# Fitting a nanobody to a DUF433 protein

The surface our binder covers is part helix and part loop, with acidic and basic side chains lying among hydrophobic ones. It belongs to a DUF433 domain-containing protein from the Bacteroidota/Chlorobiota group, and the sequence here may be just one domain of it.

The target: MLTLSVVTPEKKKQIGLTDMNEWQKRITINPDQCGGRPCIRGLRIRVIDILDLLAAGLNQDEILDELPDLEKEDILAALKYASKKLDHPVIAA

The starting nanobody: QVQLQESGGGLVQAGGSLRLSCAASGSSRRFYSEGWYRQAPGKQREFVAISGVLSGDYAGSVKGRFTISRDNAKNTVYLQMNSLEPEDTAVYYCNVQRRREDYWGQGTQVTVSA

Backbone model:
Amino acid sequence: MLTLSVVTPEKKKQIGLTDMNEWQKRITINPDQCGGRPCIRGLRIRVIDILDLLAAGLNQDEILDELPDLEKEDILAALKYASKKLDHPVIAA
Amino acid sequence: QVQLQESGGGLVQAGGSLRLSCAASGSSRRFYSEGWYRQAPGKQREFVAISGVLSGDYAGSVKGRFTISRDNAKNTVYLQMNSLEPEDTAVYYCNVQRRREDYWGQGTQVTVSA
């Protein structure tokens, strides 16, 4: 696992840390798709579907085998989207 | 090539239950997303339930009353609808997606009378 403190500029680009707009273009939100939940490029694959597969222990290649319409960059986009959404104060309702 | 056949709709009184079925044929591959949507007269189609890859979700208005499930042997997705209300009246459509293809059933009418 790489940390940002040891990652070269070339490696940052390889792991998708170069442009915020690249991952945003892969996330679609449409009320007619998946109940308006964040999905991948209109494919009706939710961001959380990808996160659930990762949490179940599948690596990136295994996820792409299970969901062959995905691209490697889609998995990274799902992680980035989730990371951005979690970076806020949590206050119990 | 993929064909979806919905069934199980009908007229039911408020508080009643129905189970919708959506049988898929013409495909040997797993769908990425299977779900149910509904459209009431004069309204846009709205999301009801989704059975994702590992976990599903529901529209807030049906959560706790509706349950999506799947019978893999029959290649069939179900929507169990309990505690039905007149506001649930709509044409219900099943939807599945494989690759970039988006398949919709013809719809089944559910009418809930007071």

Residues are numbered sequentially along each chain, not by an antibody scheme. All structures and outcomes below are computed predictions about the interface, not measurements.

Every substitution is in the nanobody, within its binding loops CDR1, CDR2 and CDR3. Each variant is built on, and compared with, the best design so far: the baseline. We begin with the starting nanobody, which the model cannot confidently place on the target.

## 1. What does R29S + S33P + R98T do?

Prediction: binding is weaker. The variant trades arginines in CDR1 and CDR3 for small polar residues and adds a rigid proline to CDR1. Its placement is as uncertain as the baseline's, so there are no reliable contacts to interpret.

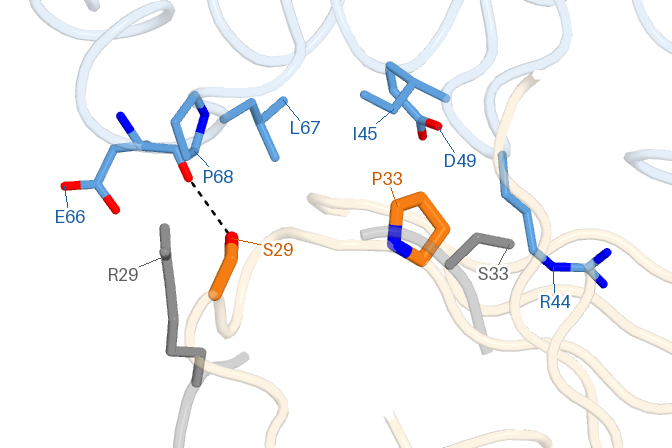
S33P and R29S with target R44, I45 and E66; in the close-ups, old side chains are gray, new ones orange and target residues blue. In every panel, a dashed line is a polar contact in that particular model; some don't hold up in repeat predictions, and the text doesn't count them.

## 2. How does R29H + R30W + S33R fare?

Prediction: the modelled interface deteriorates. CDR1 takes on ring-shaped side chains at 29 and 30 and a positive charge at 33, but still finds no definite position on the target.

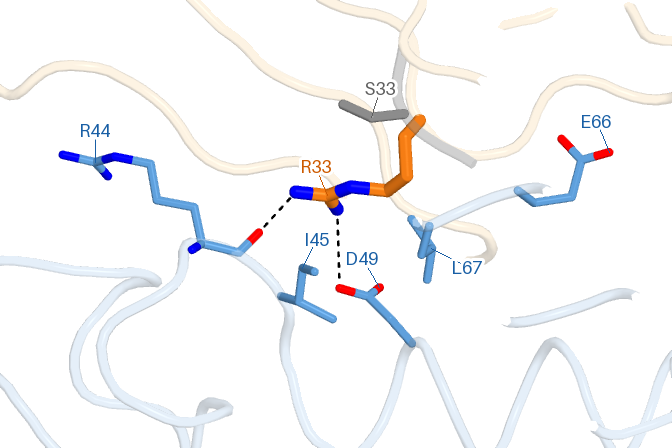
S33R in superposed models, with target R44, I45 and D49.

## 3. What happens with S33N + G52Q + G56N?

Prediction: this variant is less likely to bind. Amides in CDR1 and CDR2 offer new hydrogen-bonding groups, at the cost of glycines that allow tight backbone turns. No dependable binding mode emerges to show which matters.

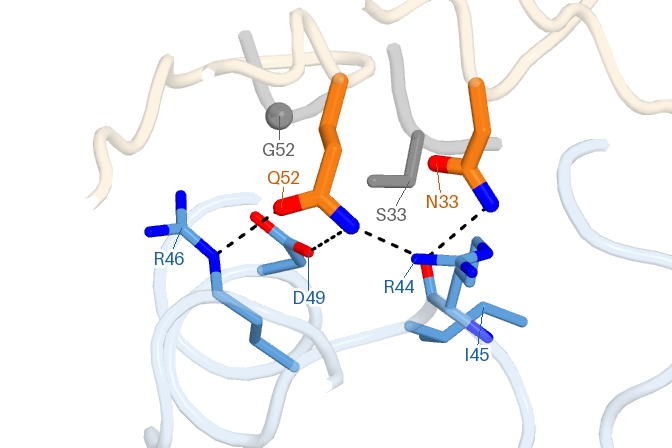
G52Q and S33N with target R44, I45, R46 and D49.

## 4. What is the effect of Y32F + D57W + D102Q?

Prediction: binding weakens. CDR1 loses a hydroxyl, while CDR2 and CDR3 each lose a negative charge. The complex remains too uncertain to tie the result to any of them.

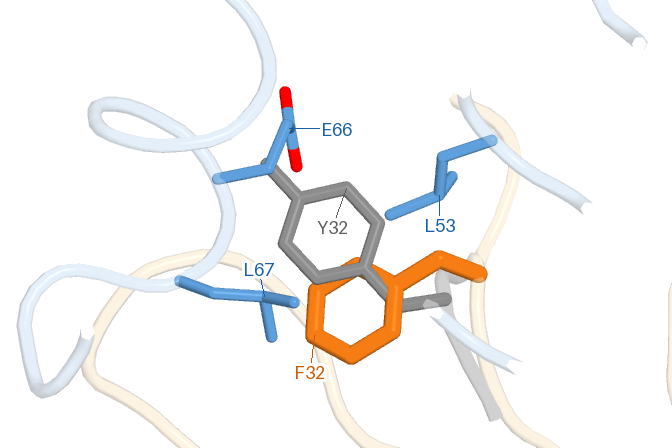
Y32F in superposed models, with target L53, E66 and L67.

## 5. How does S33K + I50F + S55T compare?

Prediction: the interface deteriorates in the model. A lysine in CDR1 and bulkier side chains in CDR2 leave the nanobody's placement unresolved.

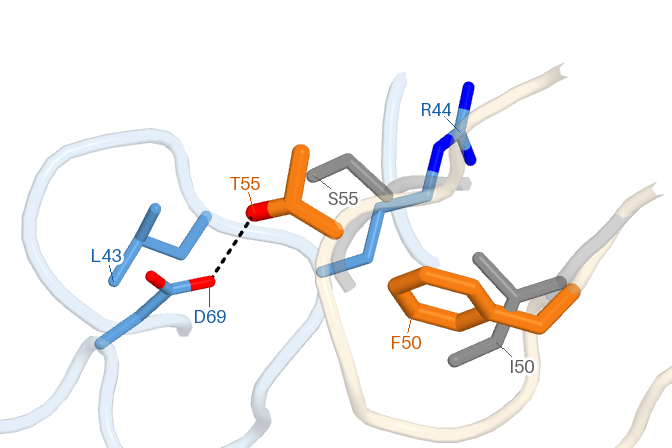
S55T and I50F in superposed models, with target L43, R44 and D69.

## 6. What follows from D57Q + N95D + R99V?

Prediction: binding is less likely. Negative charge moves from CDR2 to the base of CDR3, and a CDR3 arginine becomes hydrophobic. Without a trustworthy pose, the cause is unclear. The starting nanobody remains the baseline.

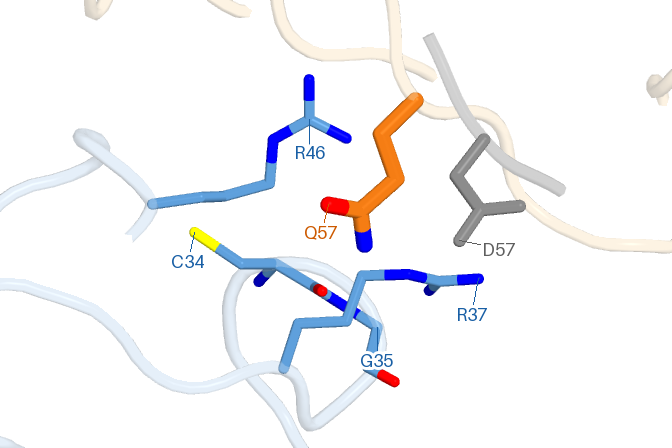
D57Q with target C34, G35, R37 and R46.

## 7. What does R29S + Y32R + S33P do?

Prediction: binding is stronger, and the model now places the nanobody with confidence. In CDR1, S29 hydrogen-bonds to the side chain and backbone of target E66. The binder's P33 rests against target R44 and I45, while its R32 grazes target L67.

R29S and S33P also appear in variant 1, with R98T instead of Y32R. That suggests arginine at 32 matters, perhaps because it suits this acidic stretch of the target, though it is never tested alone. All three substitutions enter the baseline.

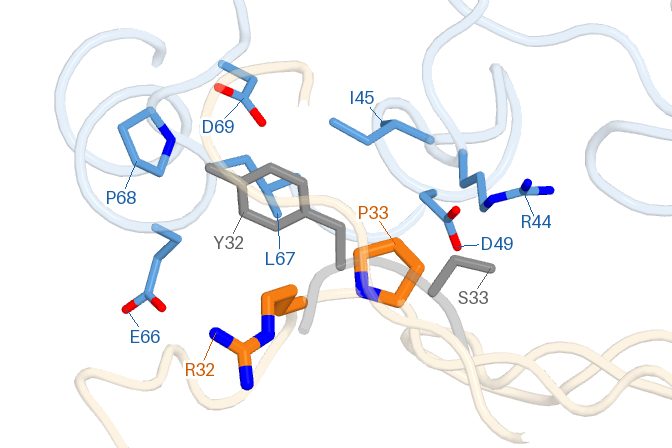
Y32R and S33P with target R44, I45, L67 and D69.

## 8. How does S28I + E34M fare?

Prediction: the modelled interface improves greatly. Yet neither CDR1 position touches the target consistently, before or after.

The contacts change around them. The binder's F31 gains packing against target L58, and its R32 settles onto target L67 and forms a salt bridge with target D69. Meanwhile, binder R30 loses its salt bridge to target E66, and binder P33 and Y37 lose their packing against target R44.

The more hydrophobic side chains may reshape CDR1 so that its other residues fit better, but that is an inference. Both are carried forward.

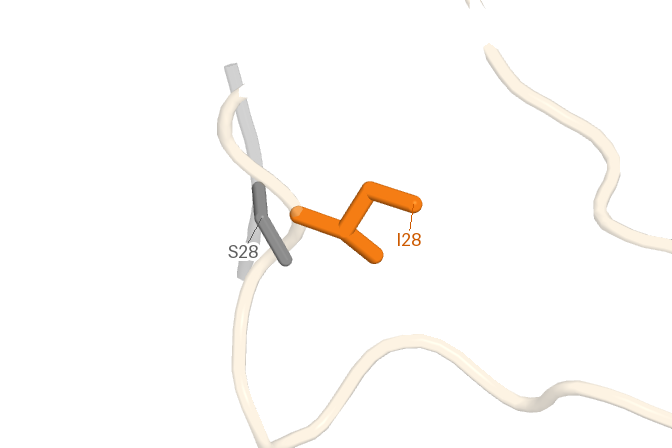
S28I, with no target residue near enough to be drawn.

## 9. What happens with F31Y + S51A + L54Q?

Prediction: binding is essentially unchanged. Tyrosine at 31 sits against target L53, L58 and E66 just as phenylalanine does, so the shared aromatic ring seems sufficient. In CDR2, position 51 makes no lasting contact either way, and glutamine at 54 lies against target D52 as leucine does. The baseline stands.

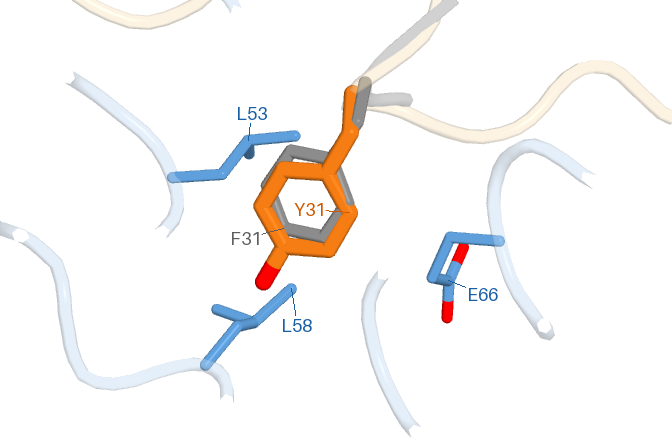
F31Y with target L53, L58 and E66.

## 10. What is the effect of L54I + S55V?

Prediction: the modelled interface holds about level. The binder's I54 keeps the contact with target D52, and V55, like the serine, only brushes target R46 and D52. Binder D57 stops packing against target R37, with little net effect. This part of CDR2 appears tolerant, but neither substitution is kept.

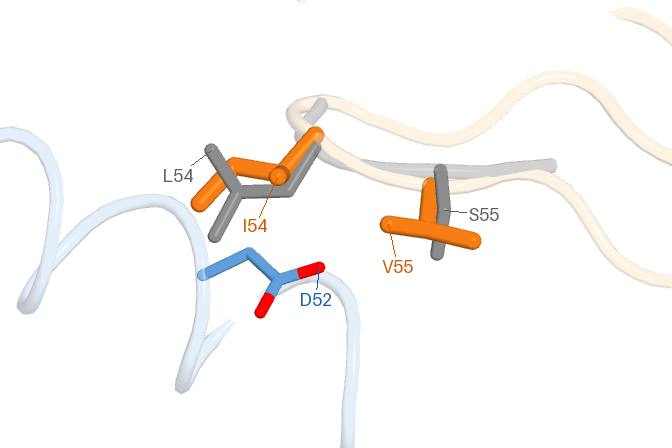
S55V and L54I with target D52.

## 11. How does S51T + N95D compare?

Prediction: the variant is about as likely to bind as the baseline. At the base of CDR3, aspartate at 95 turns a glancing contact with target R44 into a salt bridge, and T51 in CDR2 just reaches target R46. Binder Y37 gains packing on target R44, and binder V53 packs and forms a backbone hydrogen bond with target D49. However, binder I50 loses its packing against target C34 and R46.

Gains and losses may cancel: a new salt bridge does not guarantee a better interface. The baseline is retained.

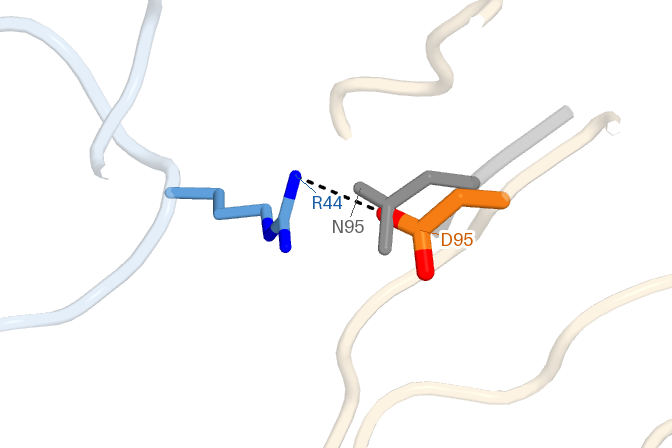
N95D with target R44.

## 12. What follows from S29H + G52Q + R100V?

Prediction: binding is much weaker, and the model can no longer settle on a pose. In the baseline, the binder's S29 hydrogen-bonds to target E66, and its G52 lies close to target R46 and D49. Its R100 packs against target L43 and hydrogen-bonds to the backbone of target R41, despite their like charges.

Lost hydrogen bonds or crowding at 52 could each be responsible; this variant cannot separate them.

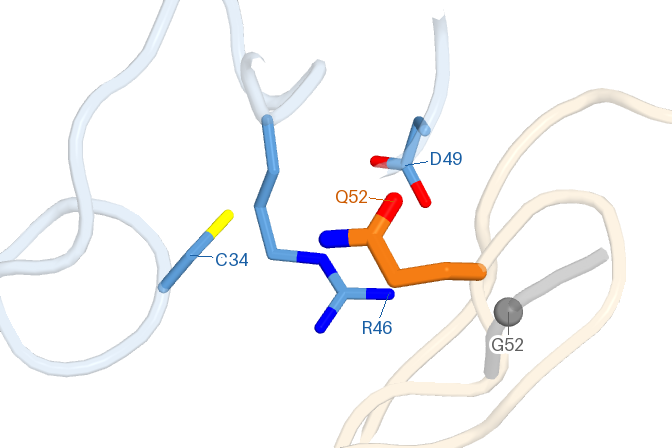
G52Q in superposed models, with target C34, R46 and D49.

## 13. What does F31L + P33D + D102M do?

Prediction: the modelled interface deteriorates sharply, leaving no reliable placement. The variant removes the aromatic ring from target L53, L58 and E66, puts a charge where proline meets hydrophobic target I45, and gives up the salt bridge from binder D102 to target R44. Each is a plausible cost, and the baseline stays.

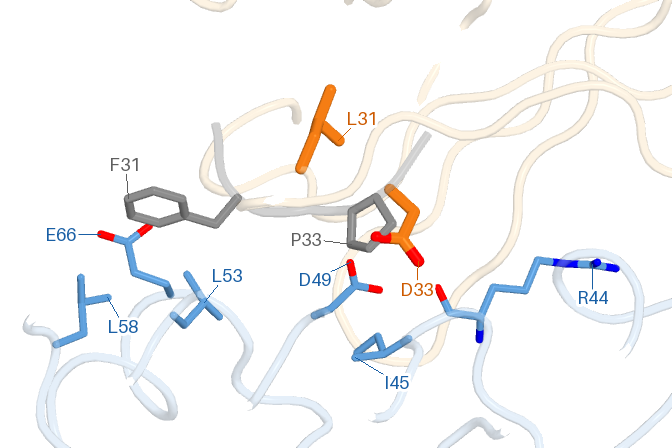
F31L and P33D in superposed models, with target I45, L53, L58 and E66.

## 14. How does I50V + G52Y + D57Y fare?

Prediction: binding is far less likely. The new CDR2 tyrosines do make contact, Y52 with target R46 and D49, and Y57 with target G35 and R37. But the salt bridge from 57 to target R37 is gone, and the shorter V50 no longer reaches target C34 and R46.

Elsewhere, binder S29 and R99 gain packing on target E66 and P68, respectively, while binder P33 leaves target I45 and framework F47 leaves target C34 and G35. The added bulk may push the nanobody out of its close fit. None of this is carried forward.

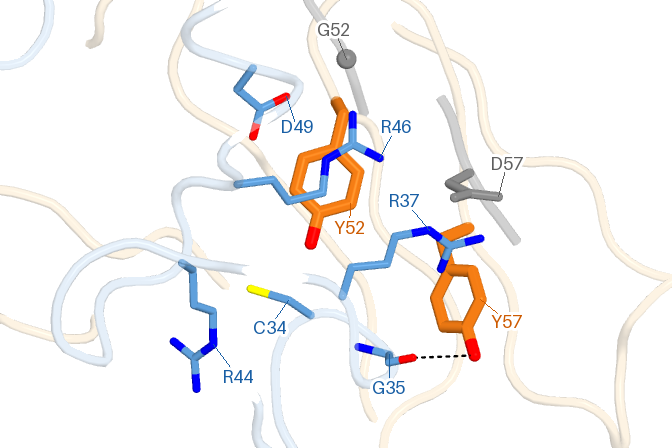
D57Y and G52Y with target G35, R37, R46 and D49.

## 15. What happens with S51R + L54K + D102N?

Prediction: binding stays much the same. The binder's R51 only skims target R46, and K54 rests on target D52 without forming a salt bridge. Asparagine at 102 replaces the salt bridge to target R44 with a hydrogen bond, suggesting that a neutral polar partner can serve here. Binder Y58 loses a backbone hydrogen bond to target R37. The baseline is unchanged.

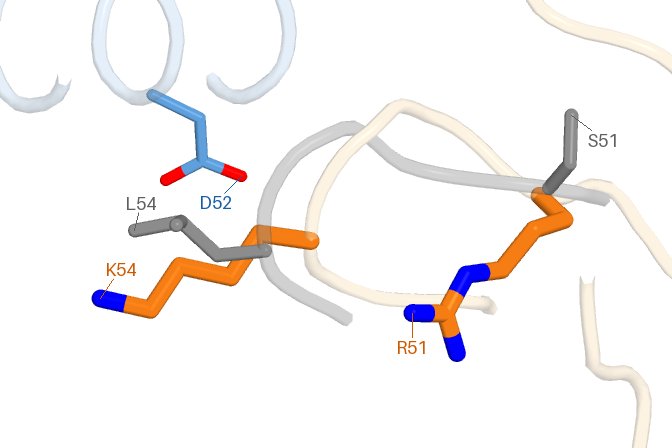
L54K and S51R with target D52.

## 16. What is the effect of P33K + D57Q + Q97W?

Prediction: binding weakens greatly, and the pose becomes uncertain. In the baseline, binder P33 packs against target I45 and binder D57 pairs with target R37. Q97, in CDR3, lies along target L43 and R44 and hydrogen-bonds to the latter's backbone.

Lysine brings positive charge near an arginine-rich target loop, glutamine cannot form the salt bridge, and tryptophan may be too large. Any of these could contribute, and none is kept.

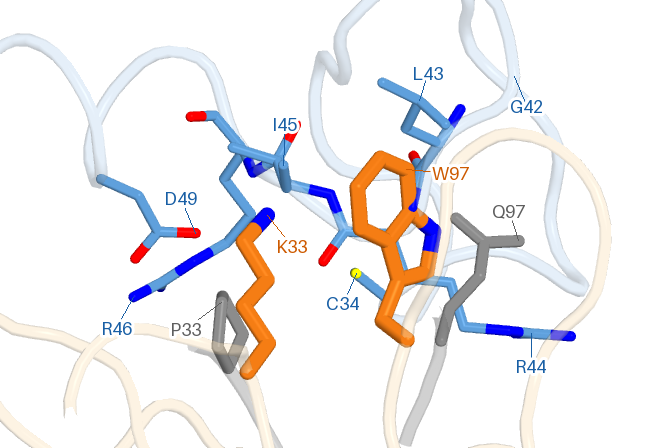
Q97W and P33K in superposed models, with target L43, R44, I45 and R46.

## 17. How does V53F + R98T + R99S compare?

Prediction: the modelled interface improves. In CDR2, valine at 53 touches target D52 and L53, whereas phenylalanine covers target L53 and A56, a hydrophobic helix surface that suits a ring. In CDR3, position 98 makes only slight contact with target D69 either way. Position 99 exchanges a backbone hydrogen bond to target D69 for packing against target P68 and D69.

The binder's Y37 regains target R44, and its R100 no longer sits near the like charge of target R41. Better packing and less repulsion may both help. All three substitutions join the baseline, including R98T, which also appears in the weaker variant 1.

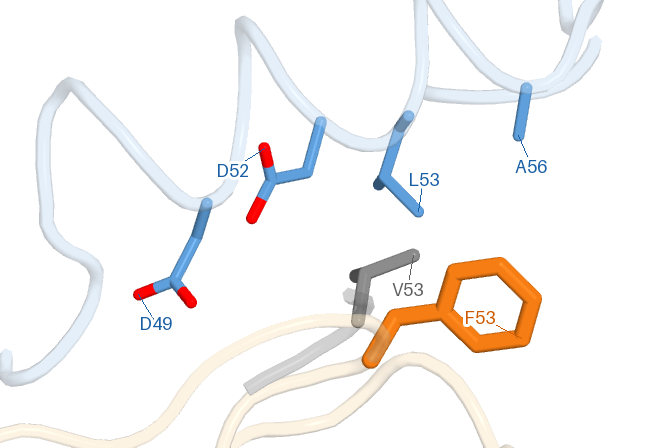
V53F with target D49, D52, L53 and A56.

## The resulting design

Variant 17 is the best overall, with a confidently modelled interface and far stronger predicted binding than the start. It carries S28I + R29S + Y32R + S33P + E34M + V53F + R98T + R99S.

Its sequence: QVQLQESGGGLVQAGGSLRLSCAASGSISRFRPMGWYRQAPGKQREFVAISGFLSGDYAGSVKGRFTISRDNAKNTVYLQMNSLEPEDTAVYYCNVQTSREDYWGQGTQVTVSA

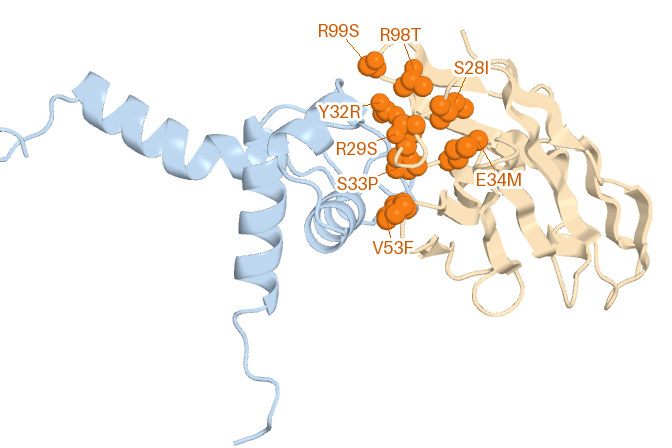
The whole final complex, with the target pale blue, the binder pale orange and side chains that differ from the start as orange spheres.

## What this target wants

Because substitutions come in groups, these preferences are inferences from the predictions.

On the target's hydrophobic patch of L53, A56 and L58, the predictions favor aromatic rings: phenylalanine or tyrosine at binder position 31, and phenylalanine at 53. Along target E66 to D69, they favor serine at 29 for hydrogen bonding, arginine at 32 for a salt bridge, and a small residue at 99. Proline at 33 fits against target I45, and the hydrophobic pair I28 and M34 appears to help indirectly.

The target's arginines suit acidic or polar partners: aspartate at binder 57 for target R37, and aspartate or asparagine at 102 for target R44. Binder Q97 hydrogen-bonds to that arginine's backbone, while framework Y37 and W104 pack against the residue. Binder F47 and I50 cover target C34. Binder positions 51, 54 and 55 appear more forgiving.

The predictions argue against bulk at binder 52 or 97, charge at 33, and removing the acid at 57. Every variant with one of those changes is predicted to bind more weakly than its baseline.